# A helical minibinder against an Mrr-like N-terminal domain

A single target lysine, surrounded by acidic and neutral side chains from the binder's first helix, was the most distinctive feature of this site. It belonged to the restriction system protein Mrr-like N-terminal domain-containing protein from Rhodobacterales. All structures here were computed, so every effect on binding is a prediction rather than a measurement.

Target sequence: MIYREDQIRIEALIELSNSKSGTLTTTQLIELLEDRLAPNGKDAKIVDGRSDTYFSQKVRNLVSHRDQGLGLANQGLAIYNSEDESWTITEKGRNSIST

Starting 94-residue minibinder: GLSPKEADKFQDIMMDISVRDIGGLTDYMYDKLEEWEEALENNDEDKLVKIAKEVYKEFLKKKDGHLEKLAKKGDKESIKRVKELEKEMEKILN

The predicted pose of the binder on its target:
Amino acid sequence: MIYREDQIRIEALIELSNSKSGTLTTTQLIELLEDRLAPNGKDAKIVDGRSDTYFSQKVRNLVSHRDQGLGLANQGLAIYNSEDESWTITEKGRNSIST
Amino acid sequence: GLSPKEADKFQDIMMDISVRDIGGLTDYMYDKLEEWEEALENNDEDKLVKIAKEVYKEFLKKKDGHLEKLAKKGDKESIKRVKELEKEMEKILN
């Protein structure tokens, strides 16, 4: 299975919501998502010339795409702190994944 | 059509274009990867060739603008990768 960025955004919000502080660094988020989702196949392959897998690169791309379209920051679902390289979930973000 | 090895390699190219957002093609490429996986499941060789040609055409349309942006940044590594991806697709599609 190849995870799409929109699927990864939802799963990232879940990890943020489940965290004690509502805050995770990008590295912590990658570790948690890889542990829970166990990406395989093409997603587990190392991106040519990099240290990330295609999956972990998509998690990092959430930062690059945060302020446009369905990006987490643009939608008001999470706030990115570039000094700490961390995401913090908002109340809107918590509500978006609650049932 | 595409041999199994060529199809596997072309899917890798599509993955690479998407994660690097070459030409702003990330969302376009996710849609094409979904069509690609369906065609694989159905053993639809003609559909795989059609998707590959569509992807190559769209890449060519967008690549020069992307290369111009990379050149302004001085990002020589990314420029090299874009050119490698073009050559790899040409080799597969003849």

That lysine, K42, met binder residues D8, Q11, D12 and M15. Binder helix 2 offered D31 and E34 to target R4, while R81 on helix 4 paired with target D48. Each trial was made from, and compared with, the best design so far, called the baseline.

## The faces of helices 1 and 2

Trial 1, D8W+M15F+D16Y+D31Y, gave a large predicted loss. Aromatic rings replaced the acids paired with target K42 and R4, along with two residues near target Y54. The binder could no longer be placed reliably, and no single replacement could be blamed.

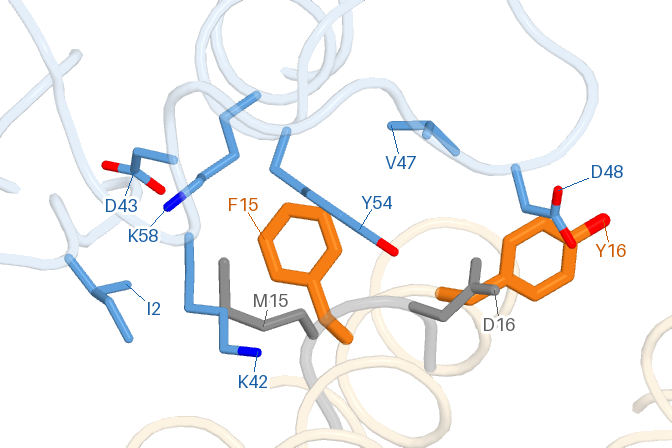
M15F and D16Y overlaid on the earlier pose near target I2, K42, V47 and Y54, with old side chains gray, new ones orange and target residues blue. In every panel, a dashed line is a polar contact in that particular model; the text counts only contacts that most of the models share.

In trial 2, E34D left predicted affinity about the same, and E34 stayed. The shorter acid on helix 2 still formed a salt bridge with target R4, suggesting some latitude in reach.

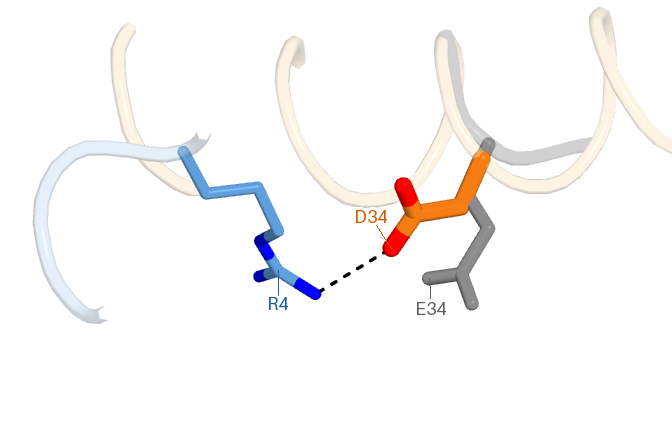
E34D beside target R4.

Trial 3 combined Q11D+D21S+E37W+R81K, and predicted binding was much weaker. The original residues had lain against target K42, H65 (only lightly), I2 and D48, respectively. With changes so scattered and no dependable model of the complex, the cause remained unresolved.

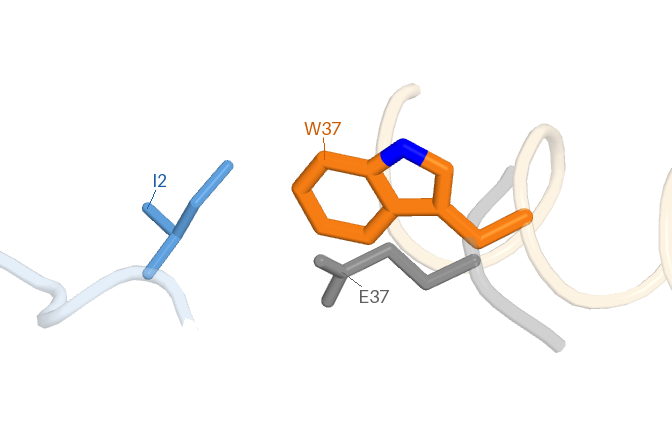
E37W beside target I2.

M15V, in trial 4, was predicted to destabilize the complex severely. The helix 1 methionine had nestled among target I2, K42 and Y54, whereas the variant found no convincing binding position. Valine probably could not reach across that patch, and its branched shape also suits helices less well.

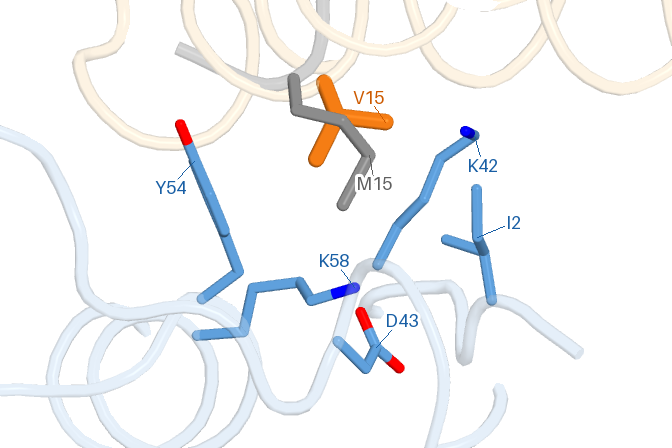
M15V among target I2, K42, D43, Y54 and K58.

With D16P in trial 5, predicted affinity decreased sharply. The aspartate had only grazed target V47 and Y54, yet the binder's placement became uncertain. Proline lacks a backbone amide hydrogen and may have distorted helix 1 right beside binder M15.

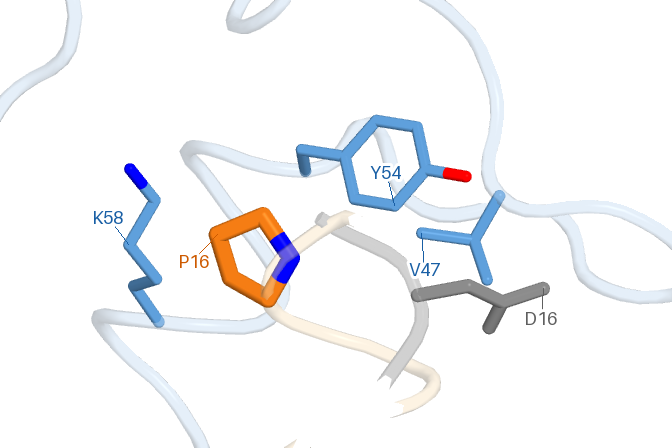
D16P overlaid on the earlier pose near target V47, Y54 and K58.

Trial 6, D8Y+E34D+E37Q+R81Q, had a strongly negative predicted effect. It removed charges paired with target K42 and D48, altered a neighbor of target I2, and yielded no reliable complex. E34D had been neutral alone, so suspicion fell on the other replacements.

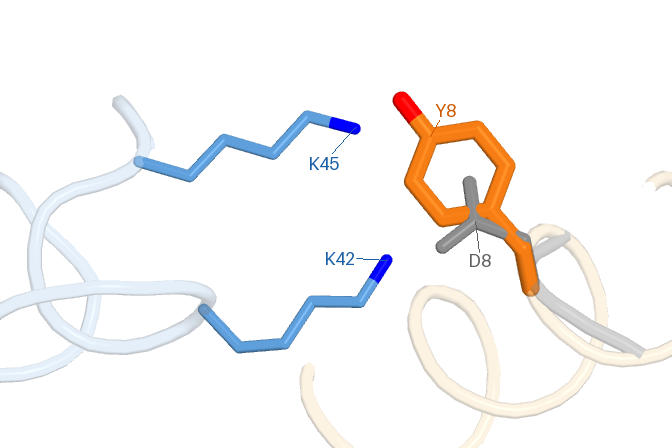
D8Y overlaid on the earlier pose near target K42 and K45.

## The target's K42 and K45 pair

Trial 7 introduced D12N, and predicted binding was weaker. On helix 1, D12 had formed salt bridges with target K42 and K45. Asparagine still rested against K42 and hydrogen-bonded to it, but both bridges were gone. Since the two side chains are similar in size, charge was the likely difference.

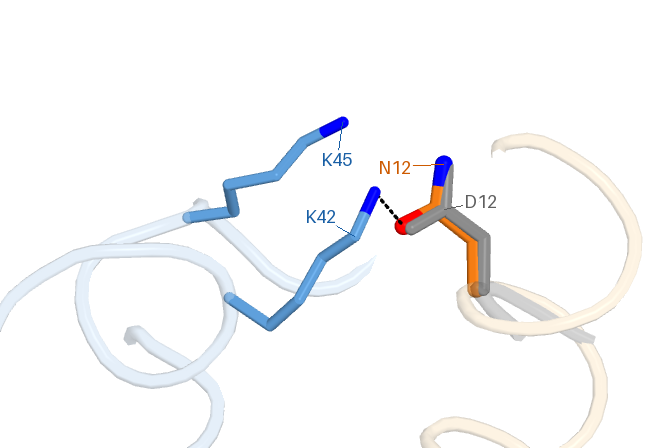
D12N with target K42 and K45.

D12W, in trial 8, also produced a predicted loss. Tryptophan offered the same lysines bulk without a negative charge, and the modeled complex was too uncertain to assign new contacts. Both results at this position fitted a preference for an acid.

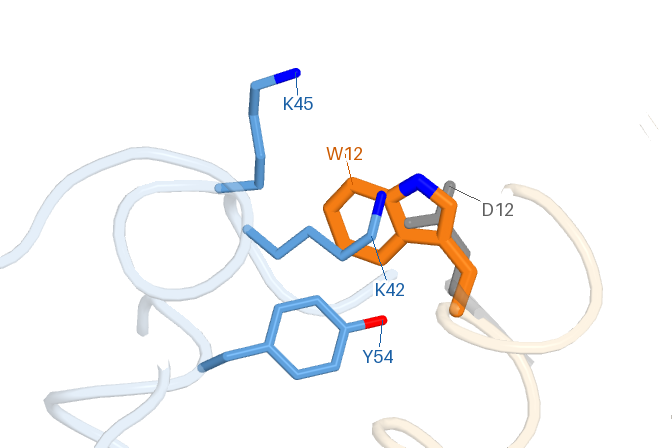
D12W with target K42, K45 and Y54.

## Around target D48 and Y54

Trial 9 placed E84K on helix 4, and predicted affinity increased. The glutamate had made no persistent target contact, while the lysine just brushed target D48. A more favorable charge near that acid was a plausible explanation. E84K entered the baseline.

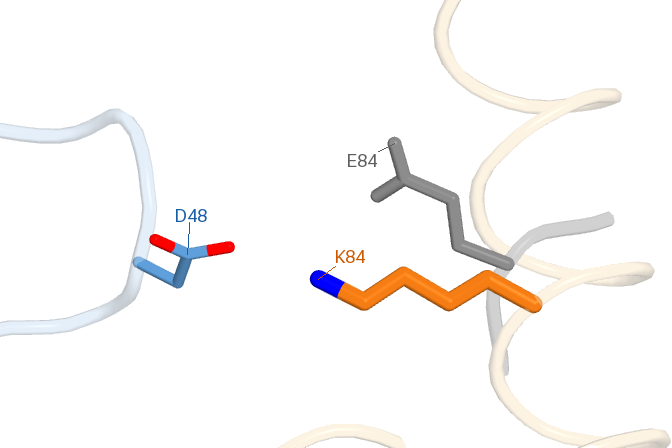
E84K near target D48.

For S18A, in trial 10, the predicted effect was negative. Neither side chain at this helix 1 position made lasting contact with the target, so the contacts did not explain the result.

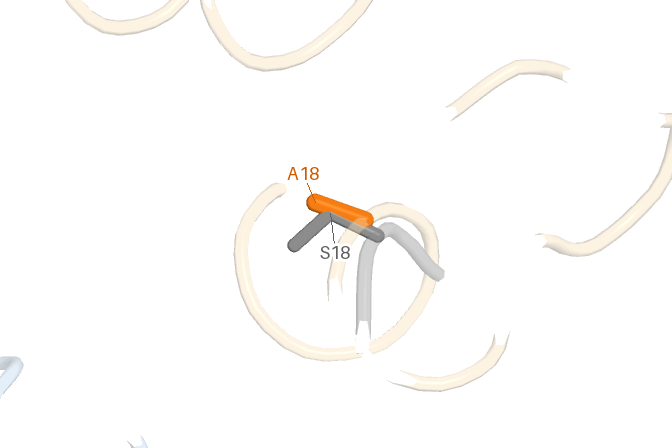
S18A, with no target residue close enough to be drawn.

Trial 11, D8E+M15L+V19T+K84N, brought a large predicted loss. It reshaped binder residues touching target K42, added a hydroxyl where V19 had lain against target Y54 and K58, and removed the newly adopted lysine. Several replacements were conservative, but together they left no trustworthy bound arrangement, and their effects could not be separated.

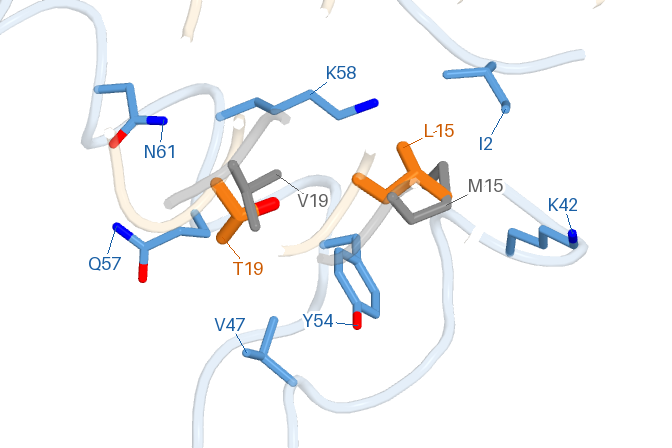
V19T and M15L near target I2, K42, Y54, K58 and N61.

## The acids facing target R4 and K42

In trial 12, D31S decreased predicted affinity. The helix 2 aspartate had formed a salt bridge with target R4, whereas serine made no sustained contact. The missing charge pair probably accounted for the difference.

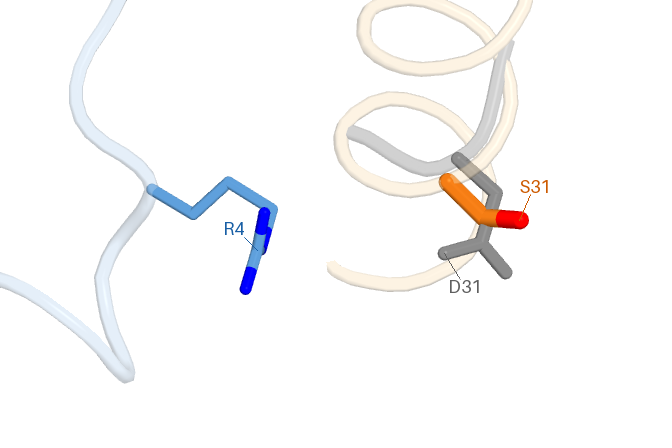
D31S near target R4.

E34Q, in trial 13, left predicted binding essentially unchanged and was not kept. The salt bridge with target R4 gave way to a glancing contact. Of the binder's acids at this arginine, D31 therefore seemed to matter more than E34.

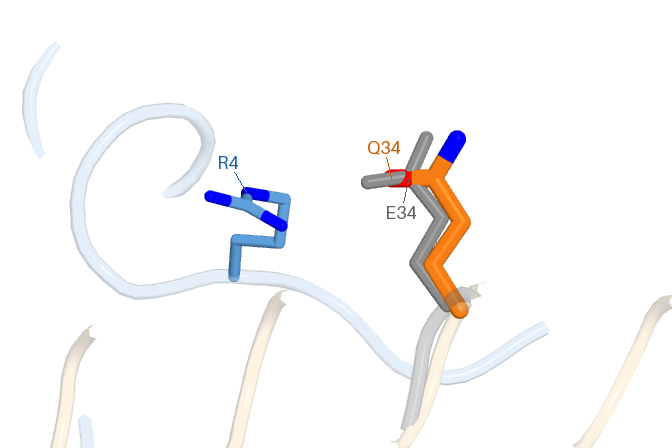
E34Q near target R4.

Trial 14 made D8Y alone, and predicted binding was far weaker. Tyrosine could not reproduce the helix 1 aspartate's salt bridge with target K42, and the binder lost its well-defined placement. This replacement might have sufficed to explain trial 6, although lost charge and added bulk remained entangled.

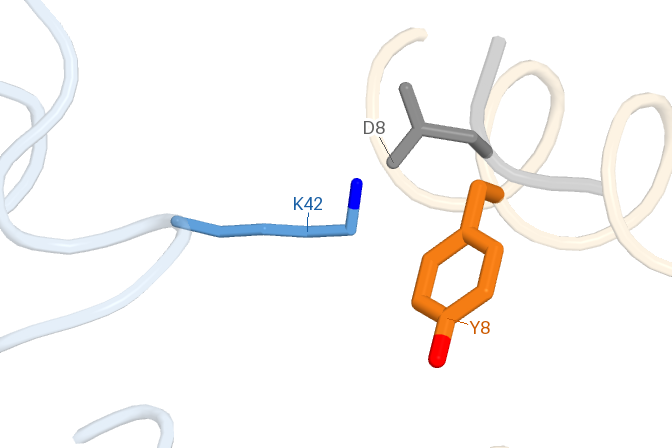
D8Y beside target K42.

## Helix 2 and the target's N-terminus

Y30D, in trial 15, was predicted to stabilize the complex. The tyrosine had leaned against target R4, E5 and K58, with its backbone hydrogen-bonded to R4. Aspartate kept both interactions with R4, gave up the other packing, and added a hydrogen bond to the backbone of target E5. That bond, and a negative charge near the arginine, may have outweighed the ring's contribution. Y30D was carried forward.

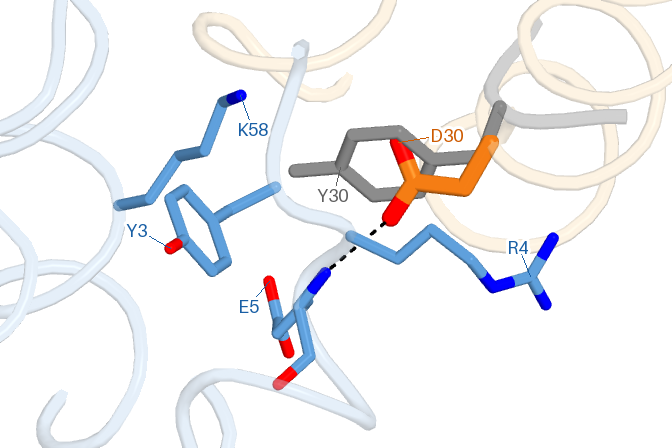
Y30D among target Y3, R4, E5 and K58.

Trial 16 applied D27E+E34D+W36F+E38K to helix 2 and gave a predicted gain. Binder D27 had sat near the similarly charged target E5, while E27 lightly touched target R9, perhaps easing repulsion. Binder D34 retained the salt bridge with target R4 and also packed against it. Binder positions 36 and 38 had no regular target contact before or after, and E37 lost a hydrogen bond to the backbone of target I2. All four replacements joined the baseline, with none individually shown to be responsible.

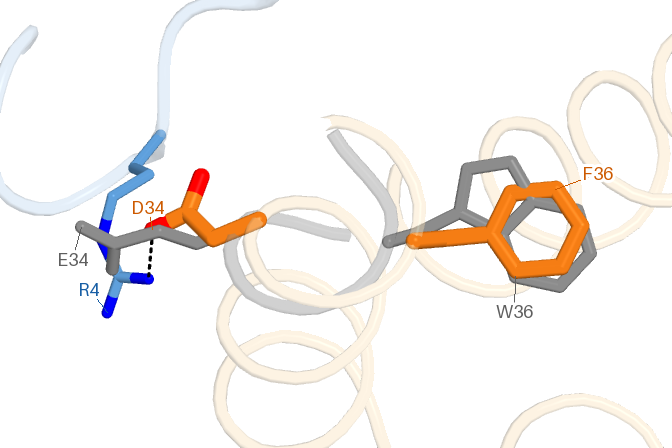
E34D and W36F with target R4.

## Around target Y54, K42 and I2

With D16N in trial 17, predicted affinity decreased. The helix 1 aspartate had only skimmed target V47 and Y54, and asparagine formed a hydrogen bond to Y54, so direct contacts did not account for the loss. The acid may have contributed a longer-range attraction to this lysine-rich surface.

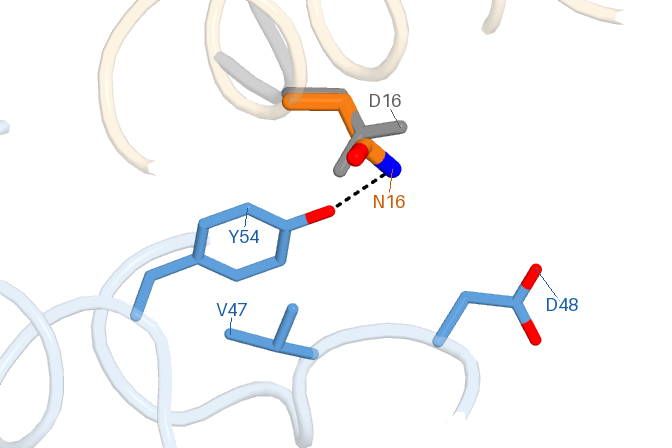
D16N near target V47, D48 and Y54.

Trial 18, D12E+L33F+D34M+R81Q, was predicted to destabilize the complex greatly. Binder E12 kept the salt bridge with target K45 but merely rested against K42. Binder M34 touched target R4 without a charge pair, and Q81 scarcely reached target D48. Elsewhere, binder D30 lost its backbone hydrogen bond to R4, and binder Q11 and T26 lost their packing with target I2 and E5, respectively.

Other contacts formed: binder F33, D16 and T26 settled against target I2, Y54 and H65, respectively, and binder K84 made a salt bridge with D48. These apparently did not compensate, though the loss could not be pinned on one replacement.

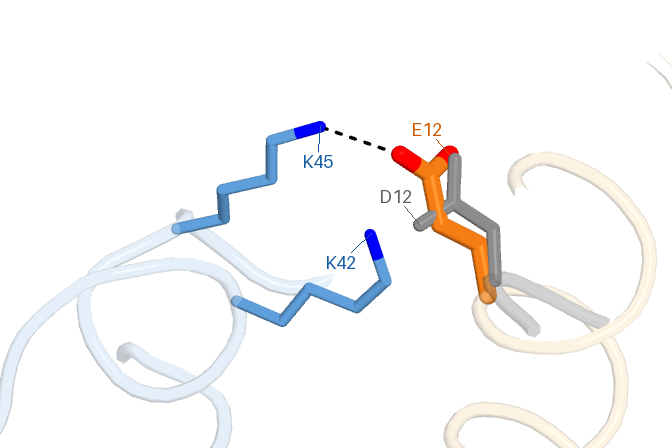
D12E with target K42 and K45.

## The whole interface

The best design came from trial 16 and carried D27E+Y30D+E34D+W36F+E38K+E84K. Its predicted binding was far stronger than that of the starting design, and its interface was modeled with confidence.

Final sequence: GLSPKEADKFQDIMMDISVRDIGGLTEYMDDKLDEFEKALENNDEDKLVKIAKEVYKEFLKKKDGHLEKLAKKGDKESIKRVKKLEKEMEKILN

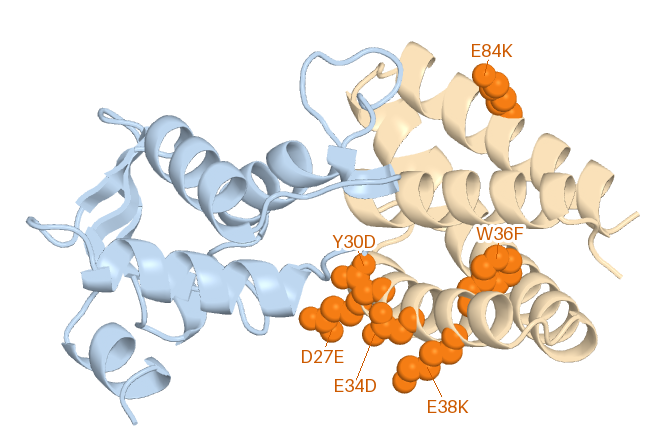
The whole final complex, with the target pale blue, the binder pale orange and side chains that differ from the start as orange spheres.

The predictions favored a binder that met the target's basic residues with acids while covering a small hydrophobic patch. On helix 1, that meant aspartates at 8 and 12 for the target's K42 and K45 region, another at 16, and a long, flexible methionine at 15 against target I2, K42 and Y54. Serine was preferred to alanine at 18 for reasons that stayed unclear. Binder V19 also covered Y54, though it was never varied alone.

On helix 2, the predictions favored aspartates at 30 and 31, facing target R4 and the adjoining backbone, while position 34 accepted either acid or glutamine. Near target D48 they favored positive charge, with lysine at binder position 84 and, on less direct evidence, arginine at 81. They argued against aromatic rings at binder positions 8 and 12, valine at 15, proline at 16, and neutralizing the acids at 12, 16 or 31, even where a new hydrogen bond appeared.